# Nanobody variants against UPF0102 protein COC03_04570

The target is UPF0102 protein COC03_04570 from Alphaproteobacteria.

Target sequence: MNKATRRQTRKQTRKQAEQRGRRAETFAAWFLRLKGYRILEIRQKTPHGEIDLIAMKGNILAIVEVKRRPTLALAQEALHNADLSRIEEAAYHYQAKHTKWDNKTIRFDAVFAAKGLRIKHVKDAWRGY

Starting nanobody, numbered sequentially along the chain: EVQLVESGGGLVQPGGSLTLSCAASGFTFSNFIMAWYRQAPGKKRELVAGVLPGVSAFYMDSVKGRFTISRDNAKNSVYLQMNSLRAEDTAVYYCAALHLANPDYGAEYWGQGTLVTVSS

Co-folded model of the target and the binder:
Amino acid sequence: MNKATRRQTRKQTRKQAEQRGRRAETFAAWFLRLKGYRILEIRQKTPHGEIDLIAMKGNILAIVEVKRRPTLALAQEALHNADLSRIEEAAYHYQAKHTKWDNKTIRFDAVFAAKGLRIKHVKDAWRGY
Amino acid sequence: EVQLVESGGGLVQPGGSLTLSCAASGFTFSNFIMAWYRQAPGKKRELVAGVLPGVSAFYMDSVKGRFTISRDNAKNSVYLQMNSLRAEDTAVYYCAALHLANPDYGAEYWGQGTLVTVSS
Repeated sequence: MNKATRRQTRKQTRKQAEQRGRRAETFAAWFLRLKGYRILEIRQKTPHGEIDLIAMKGNILAIVEVKRRPTLALAQEALHNADLSRIEEAAYHYQAKHTKWDNKTIRFDAVFAAKGLRIKHVKDAWRGY
Repeated sequence: EVQLVESGGGLVQPGGSLTLSCAASGFTFSNFIMAWYRQAPGKKRELVAGVLPGVSAFYMDSVKGRFTISRDNAKNSVYLQMNSLRAEDTAVYYCAALHLANPDYGAEYWGQGTLVTVSS
């Protein structure tokens, strides 16, 4: 199955996707700060891939995947296809390089964003997959 | 001198409505996300709603559809319209300001609070 007709200009599509990603991650970071999280990293690169947000509150080191879609339901569906094992490897790599966080409990969270600034933070988001 | 002054709290029956106001002074209002928090007796302070400088707003699940946050950048004011009030909305409500340029910190400024009591 080929979706090439929806991607007619690689340059324009890449610019739009990058711009949307930056906006969603920035908004998610503000949302988490308002909930009392300290944002440690945004778009953290590792050999195992990029982590969208890393945040801390109390004893929790939250590894946050941000999904933006037209609706919250579609954003939640997008998490279903996320590669959790890659995200886990990236998280452990990050913690190993930042030993001051050795005593924190890693938790894998999601932030779902939709039109109209609808937003939902789900703690431990892969529980029940 | 930074001031956030809340008003509009009071006693209201379940199902009723109330409008909270917060007048801000002493800082560049357009550089801040404005938010309402609440603290019920014996509970931790929790976020209720927030509004960005461009007037886009977001809400916690517990108040979606019942509460509306807004801001008037010309009057340096933020409002919380509370409809369909329930007993669990009883709390001291705080106006707060979060600076857009300070990513490592939560709200920088807090008001003194206004009490909302929802009771028969």

All structures and effects on binding here are a prediction model's presumably reasonable guesses, not measurements.

## CDR3 beside the target's loop and strand

The first design, L52T/Y105P, is predicted to improve binding. In CDR2, L52 rests against target L117, a contact the shorter threonine gives up. In CDR3, Y105 only grazes target R33, whereas proline settles against target G36, Y37 and R38. Binder P103 also gains a backbone-to-backbone hydrogen bond with target I39. The new CDR3 contacts may outweigh the CDR2 loss, but this design cannot separate the two replacements. Both carry forward into the incumbent, the best design so far.

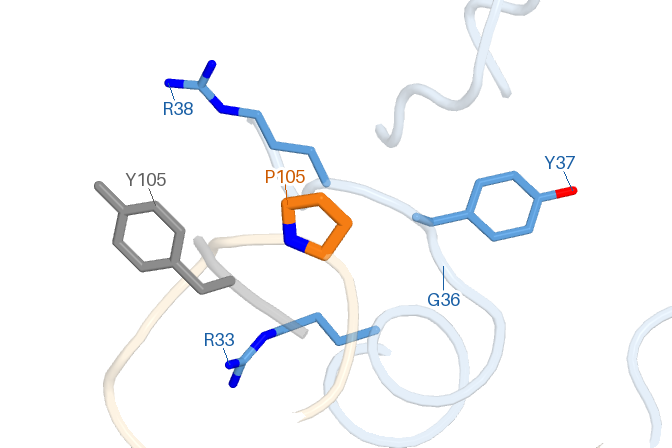
Y105P, with the old side chain in gray, the new one in orange, and target R33, G36, Y37 and R38 in blue. Here and below, any dashes link polar atoms that lie close in one sampled model; the description keeps to bonds found in a majority of the models.

P105S comes out behind in the prediction. Serine makes a backbone hydrogen bond to target R33, but the packing against target G36, Y37 and R38 disappears, as does binder D104's backbone bond to that arginine. Proline's ring probably provides both a compact packing surface and a restraint on the loop, so P105 stays.

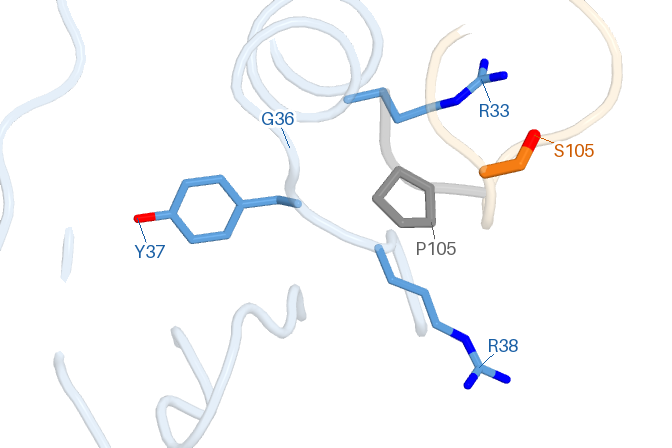
P105S beside target R33, G36, Y37 and R38.

## CDR1, CDR2 and CDR3 around the target helix

With F58S, the nanobody is far less likely to bind, by the model. F58 in CDR2 lies against target F27, F31 and L34 on the helix and L117 on a strand. With serine there, the model cannot place the binder reliably. A small hydroxyl side chain presumably leaves too much of this hydrophobic patch uncovered.

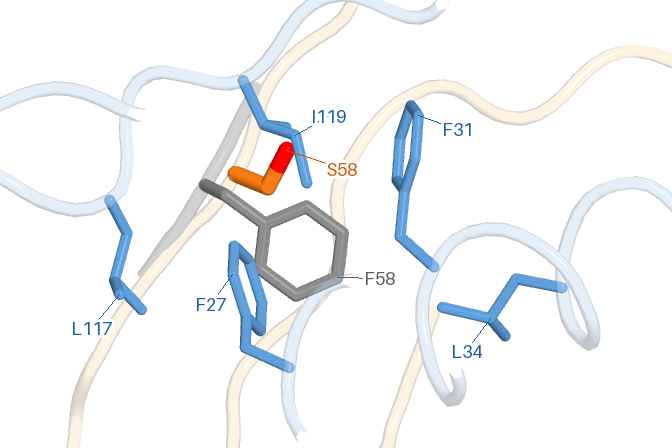
F58S laid onto the incumbent's pose, with target F27, F31, L34, L117 and I119.

I33D, in CDR1, makes a much poorer predicted binder. The isoleucine sits against target W30, while the aspartate variant has no trustworthy docked arrangement. The likely problem is that a carboxylate is costly to strip of water and is a poor substitute for hydrocarbon against an indole ring.

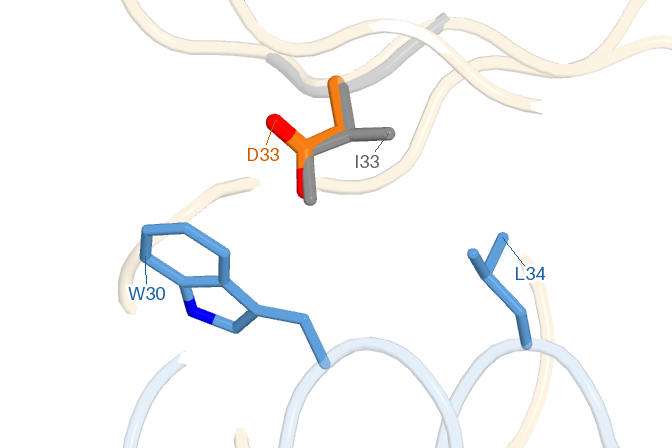
I33D superimposed on the incumbent's pose, near target W30 and L34.

The pair F58I/P105T is predicted to impair binding. Isoleucine keeps target F27, F31 and L34 but no longer reaches L117. Threonine trades proline's packing for glancing contact with target R33 and R38, and a backbone hydrogen bond to R33 shifts from binder D104 to P103. Losing proline is a plausible cause given P105S, though the branched isoleucine may contribute too.

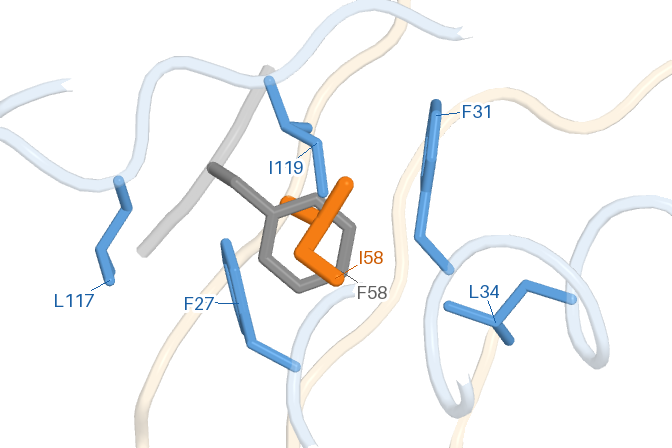
F58I among target F27, F31, L34, L117 and I119.

F58M alone comes out about level with the incumbent. Methionine covers target F27, F31 and L34 and, like isoleucine, misses L117. This suggests that covering the helix is the main job of position 58, and that a flexible nonpolar chain can do it without an aromatic ring. The incumbent keeps F58.

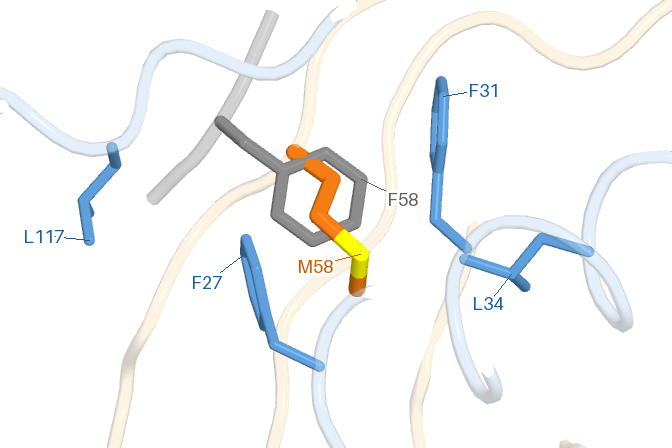
F58M with target F27, F31, L34 and L117.

## CDR3 around target R33, L34 and R38

P105H is inferior by the score. Histidine makes a backbone hydrogen bond to target R33 in place of proline's packing against G36, Y37 and R38. Binder P103 gains a backbone bond to the same arginine, while D104 loses one. Since both small serine and larger histidine fall short, proline's shape and restricted backbone probably matter more than size.

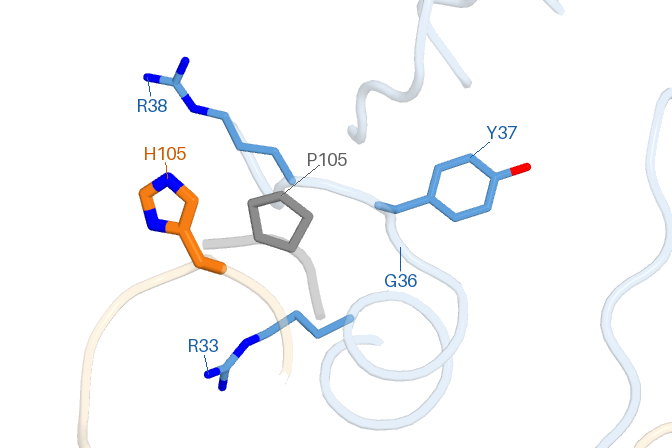
P105H next to target R33, G36, Y37 and R38.

One position earlier, D104Y leaves predicted binding essentially unchanged. Aspartate and tyrosine both hydrogen-bond to target R33 through the backbone. That bond needs no particular side chain, which may explain why exchanging a small acid for a large aromatic matters so little. D104 is retained.

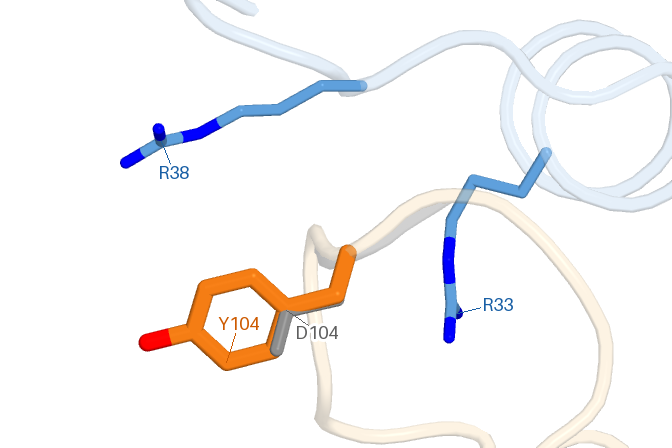
D104Y with target R33 and R38.

N102G comes out ahead in the prediction. Position 102 keeps its backbone hydrogen bond to target R33, and neighboring binder A101 gains one. Glycine allows backbone angles that other residues find difficult, so it may help CDR3 turn its carbonyls toward the arginine. G102 joins T52 and P105 in the incumbent.

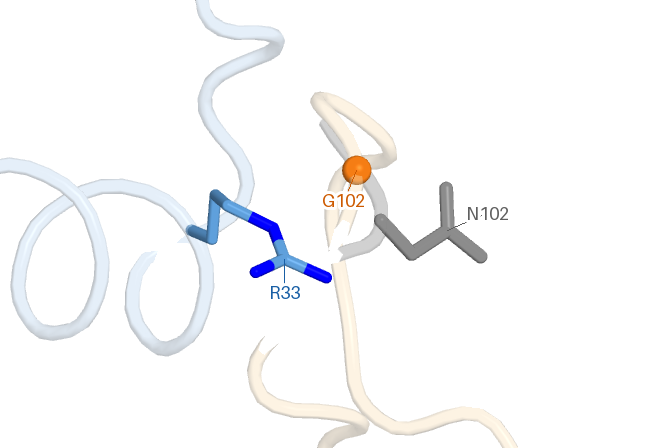
N102G beside target R33.

A107P makes the nanobody more likely to bind, by the model. Alanine has no consistent contact with the target, and proline only brushes target L34. So light a touch hardly explains the gain. One possibility is that the ring holds this end of CDR3 in a shape suited to the target. P107 is carried forward.

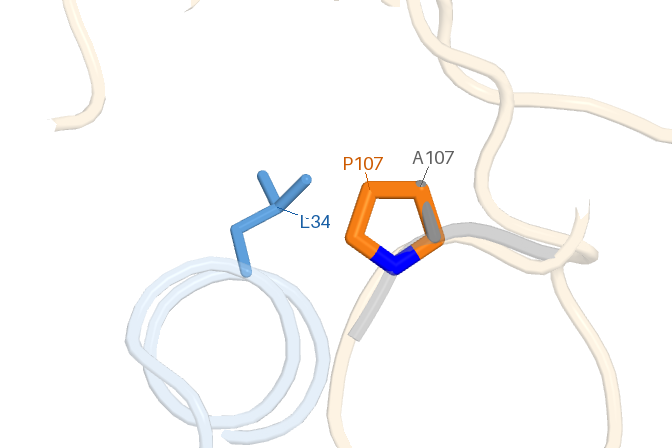
A107P near target L34.

The design with A101W/P105Q falls far behind in the prediction. In the incumbent, A101 just skims target R33, and P105 fits against target G36, Y37 and R38. The variant yields no dependable complex from which to read new contacts. Removing P105 has already proved costly, and a bulky tryptophan could also crowd the loop, but their shares of the loss are unknown.

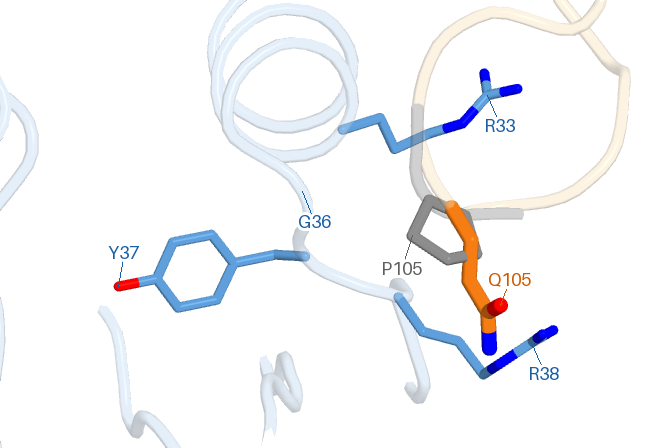
P105Q laid onto the incumbent's pose, with target R33, G36, Y37 and R38.

## CDR2 and CDR3 at the target's strands

S56Y, in CDR2, makes no real difference by the score. Serine contacts target L117, whereas tyrosine lies against target F27. Meanwhile, binder F58 loses target L117 and binder L98 loses target W30. The new aromatic contact may simply offset the packing lost elsewhere, and S56 remains.

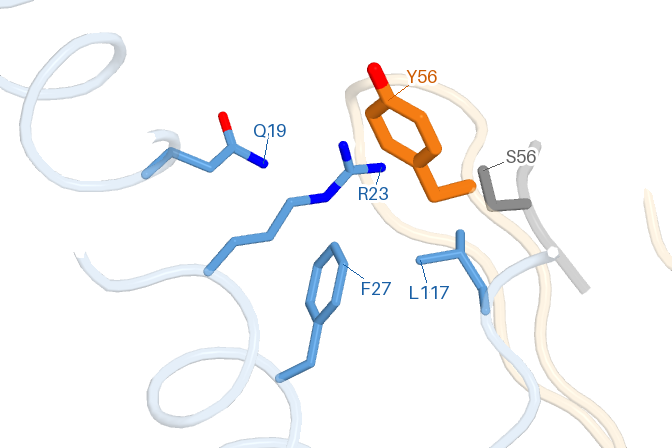
S56Y with target Q19, R23, F27 and L117.

S56I/D104Q is neither a better nor a poorer predicted binder. Isoleucine reaches both target F27 and L117, although binder F58 again loses L117. In this incumbent, D104 forms a salt bridge with target R38. Glutamine substitutes a neutral hydrogen bond and preserves the backbone bond to target R33. Both replacements may be harmless, or their effects may cancel; neither is kept.

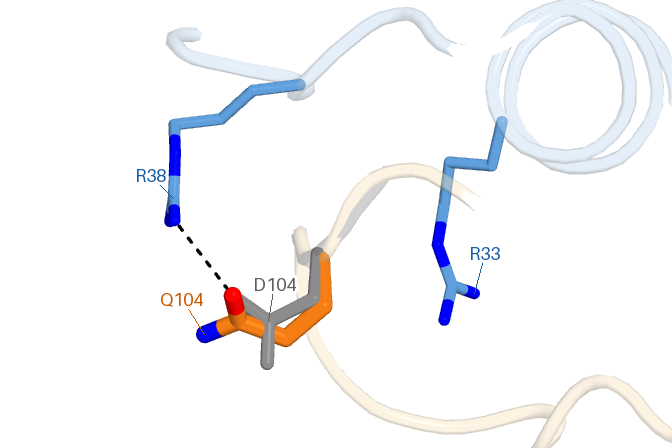
D104Q alongside target R33 and R38.

D104W roughly ties with the incumbent in the prediction. Tryptophan packs against target R38 instead of forming a salt bridge, and the backbone bond to target R33 persists. Arginine can partner an acid, an amide or an aromatic ring, which fits the tolerance seen at position 104. The incumbent is unchanged.

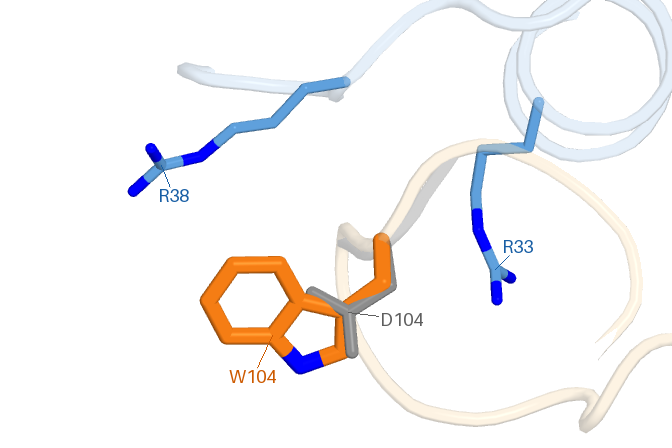
D104W beside target R33 and R38.

T52L/E108D is superior by the score. Threonine at 52 has only marginal contact with target L117, while leucine, the starting residue, packs against both L117 and W30. Neither acid at CDR3 position 108 makes lasting contact with the target. Fuller hydrophobic packing is the visible explanation, but an indirect effect of the shorter D108 cannot be excluded. Both replacements enter the incumbent.

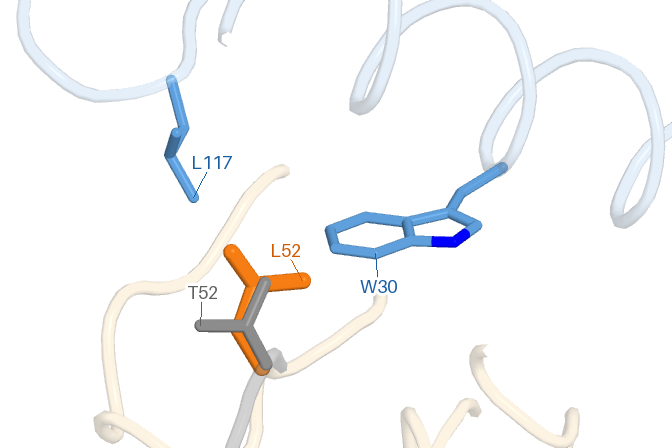
T52L with target W30 and L117.

## The helix face at target W30 and L34

P107I is predicted to impair binding severely. Both side chains only graze target L34, so the differences lie elsewhere. Binder L98 loses target W30, and binder G106 loses its backbone-to-backbone hydrogen bond with target R33, though binder L100 gains a backbone bond to that residue. With alanine and isoleucine both behind proline, position 107 appears to act through loop shape.

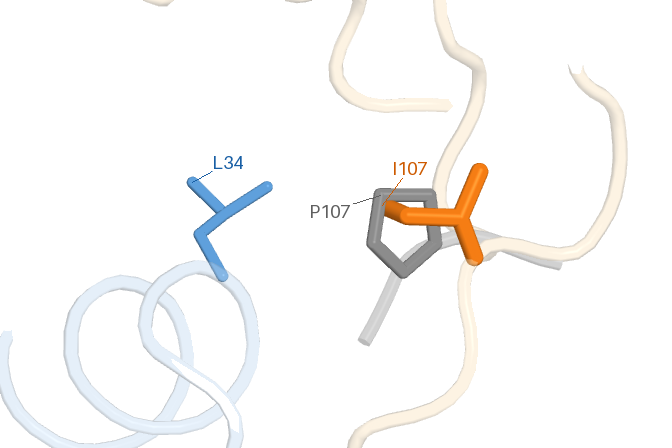
P107I near target L34.

L98W/P103D, both in CDR3, gives a far poorer predicted binder. Tryptophan touches the same target residues as leucine: W30, R33 and L34. Aspartate, however, loses proline's packing and backbone bond with target I39 and merely brushes R33. The whole binder shifts: L52 leaves target W30 and L117 for F27, framework L47 loses target F31, and binder F58 and M60 pick up target I119 and K35, respectively. Extra bulk at 98, the lost strand contact at 103, or both could be responsible, and the new contacts do not compensate.

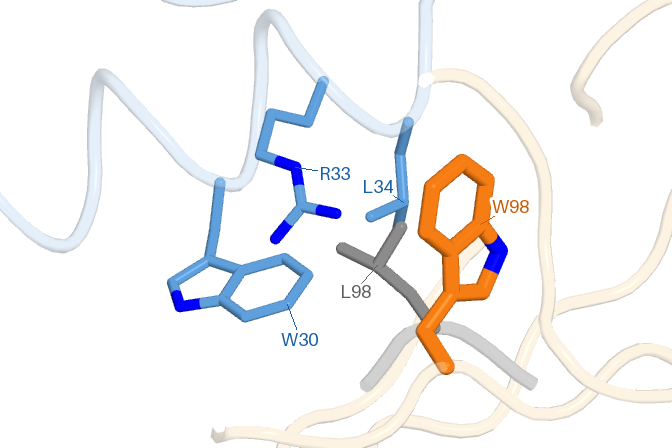
L98W against target W30, R33 and L34.

With I33L, the nanobody is about as likely to bind as before, by the model. Isoleucine contacts target W30, whereas leucine leans on target L34. Set beside I33D, this suggests that nonpolar character matters more at this CDR1 position than exact branching. The incumbent keeps I33.

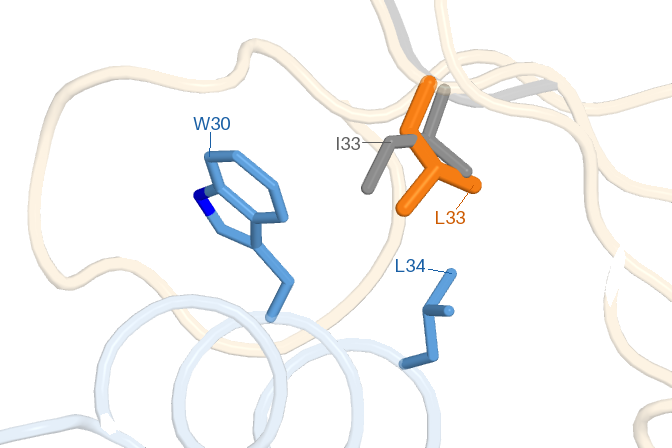
I33L with target W30 and L34.

## The whole interface

The best design overall is the incumbent formed by T52L/E108D. With L52 restored, it differs from the start by N102G/Y105P/A107P/E108D, all in CDR3. It comes out far ahead of the start in the prediction, and its interface is modelled with confidence.

Final sequence: EVQLVESGGGLVQPGGSLTLSCAASGFTFSNFIMAWYRQAPGKKRELVAGVLPGVSAFYMDSVKGRFTISRDNAKNSVYLQMNSLRAEDTAVYYCAALHLAGPDPGPDYWGQGTLVTVSS

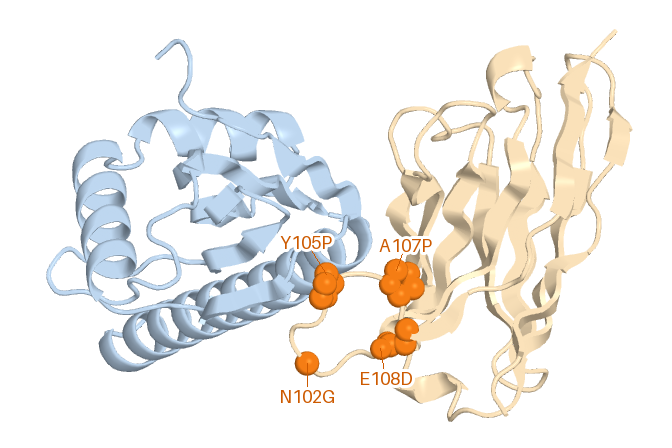
The final complex, with the target in pale blue, the binder in pale orange, and side chains that differ from the start as orange spheres.

The predictions favor a binder that covers target F27, W30, F31, L34 and L117 with nonpolar side chains. Binder I33, L52, F58, L98 and L100 provide most of that cover. Framework L47 and M60 add to it, and the binder's Y37 both packs against target L34 and hydrogen-bonds to its backbone. Position 58 suits a sizable hydrophobe, either phenylalanine or methionine, and position 33 accepts isoleucine or leucine.

They also favor a CDR3 shaped to offer its backbone to target R33 and I39. That means glycine at binder position 102, P103 against target I39, P105 against target G36 through R38, and proline at 107, probably as a brace. Binder positions 56 and 104 tolerate quite different side chains, with no predicted gain from those tried.

The predictions argue against a small polar residue at 58, an acid at 33, replacing either P105 or P107, and combining a bulky residue at 98 with an acid at 103. Against this target, extra contacts appear to be worth little if they come at the expense of the hydrophobic cover or the shape of CDR3.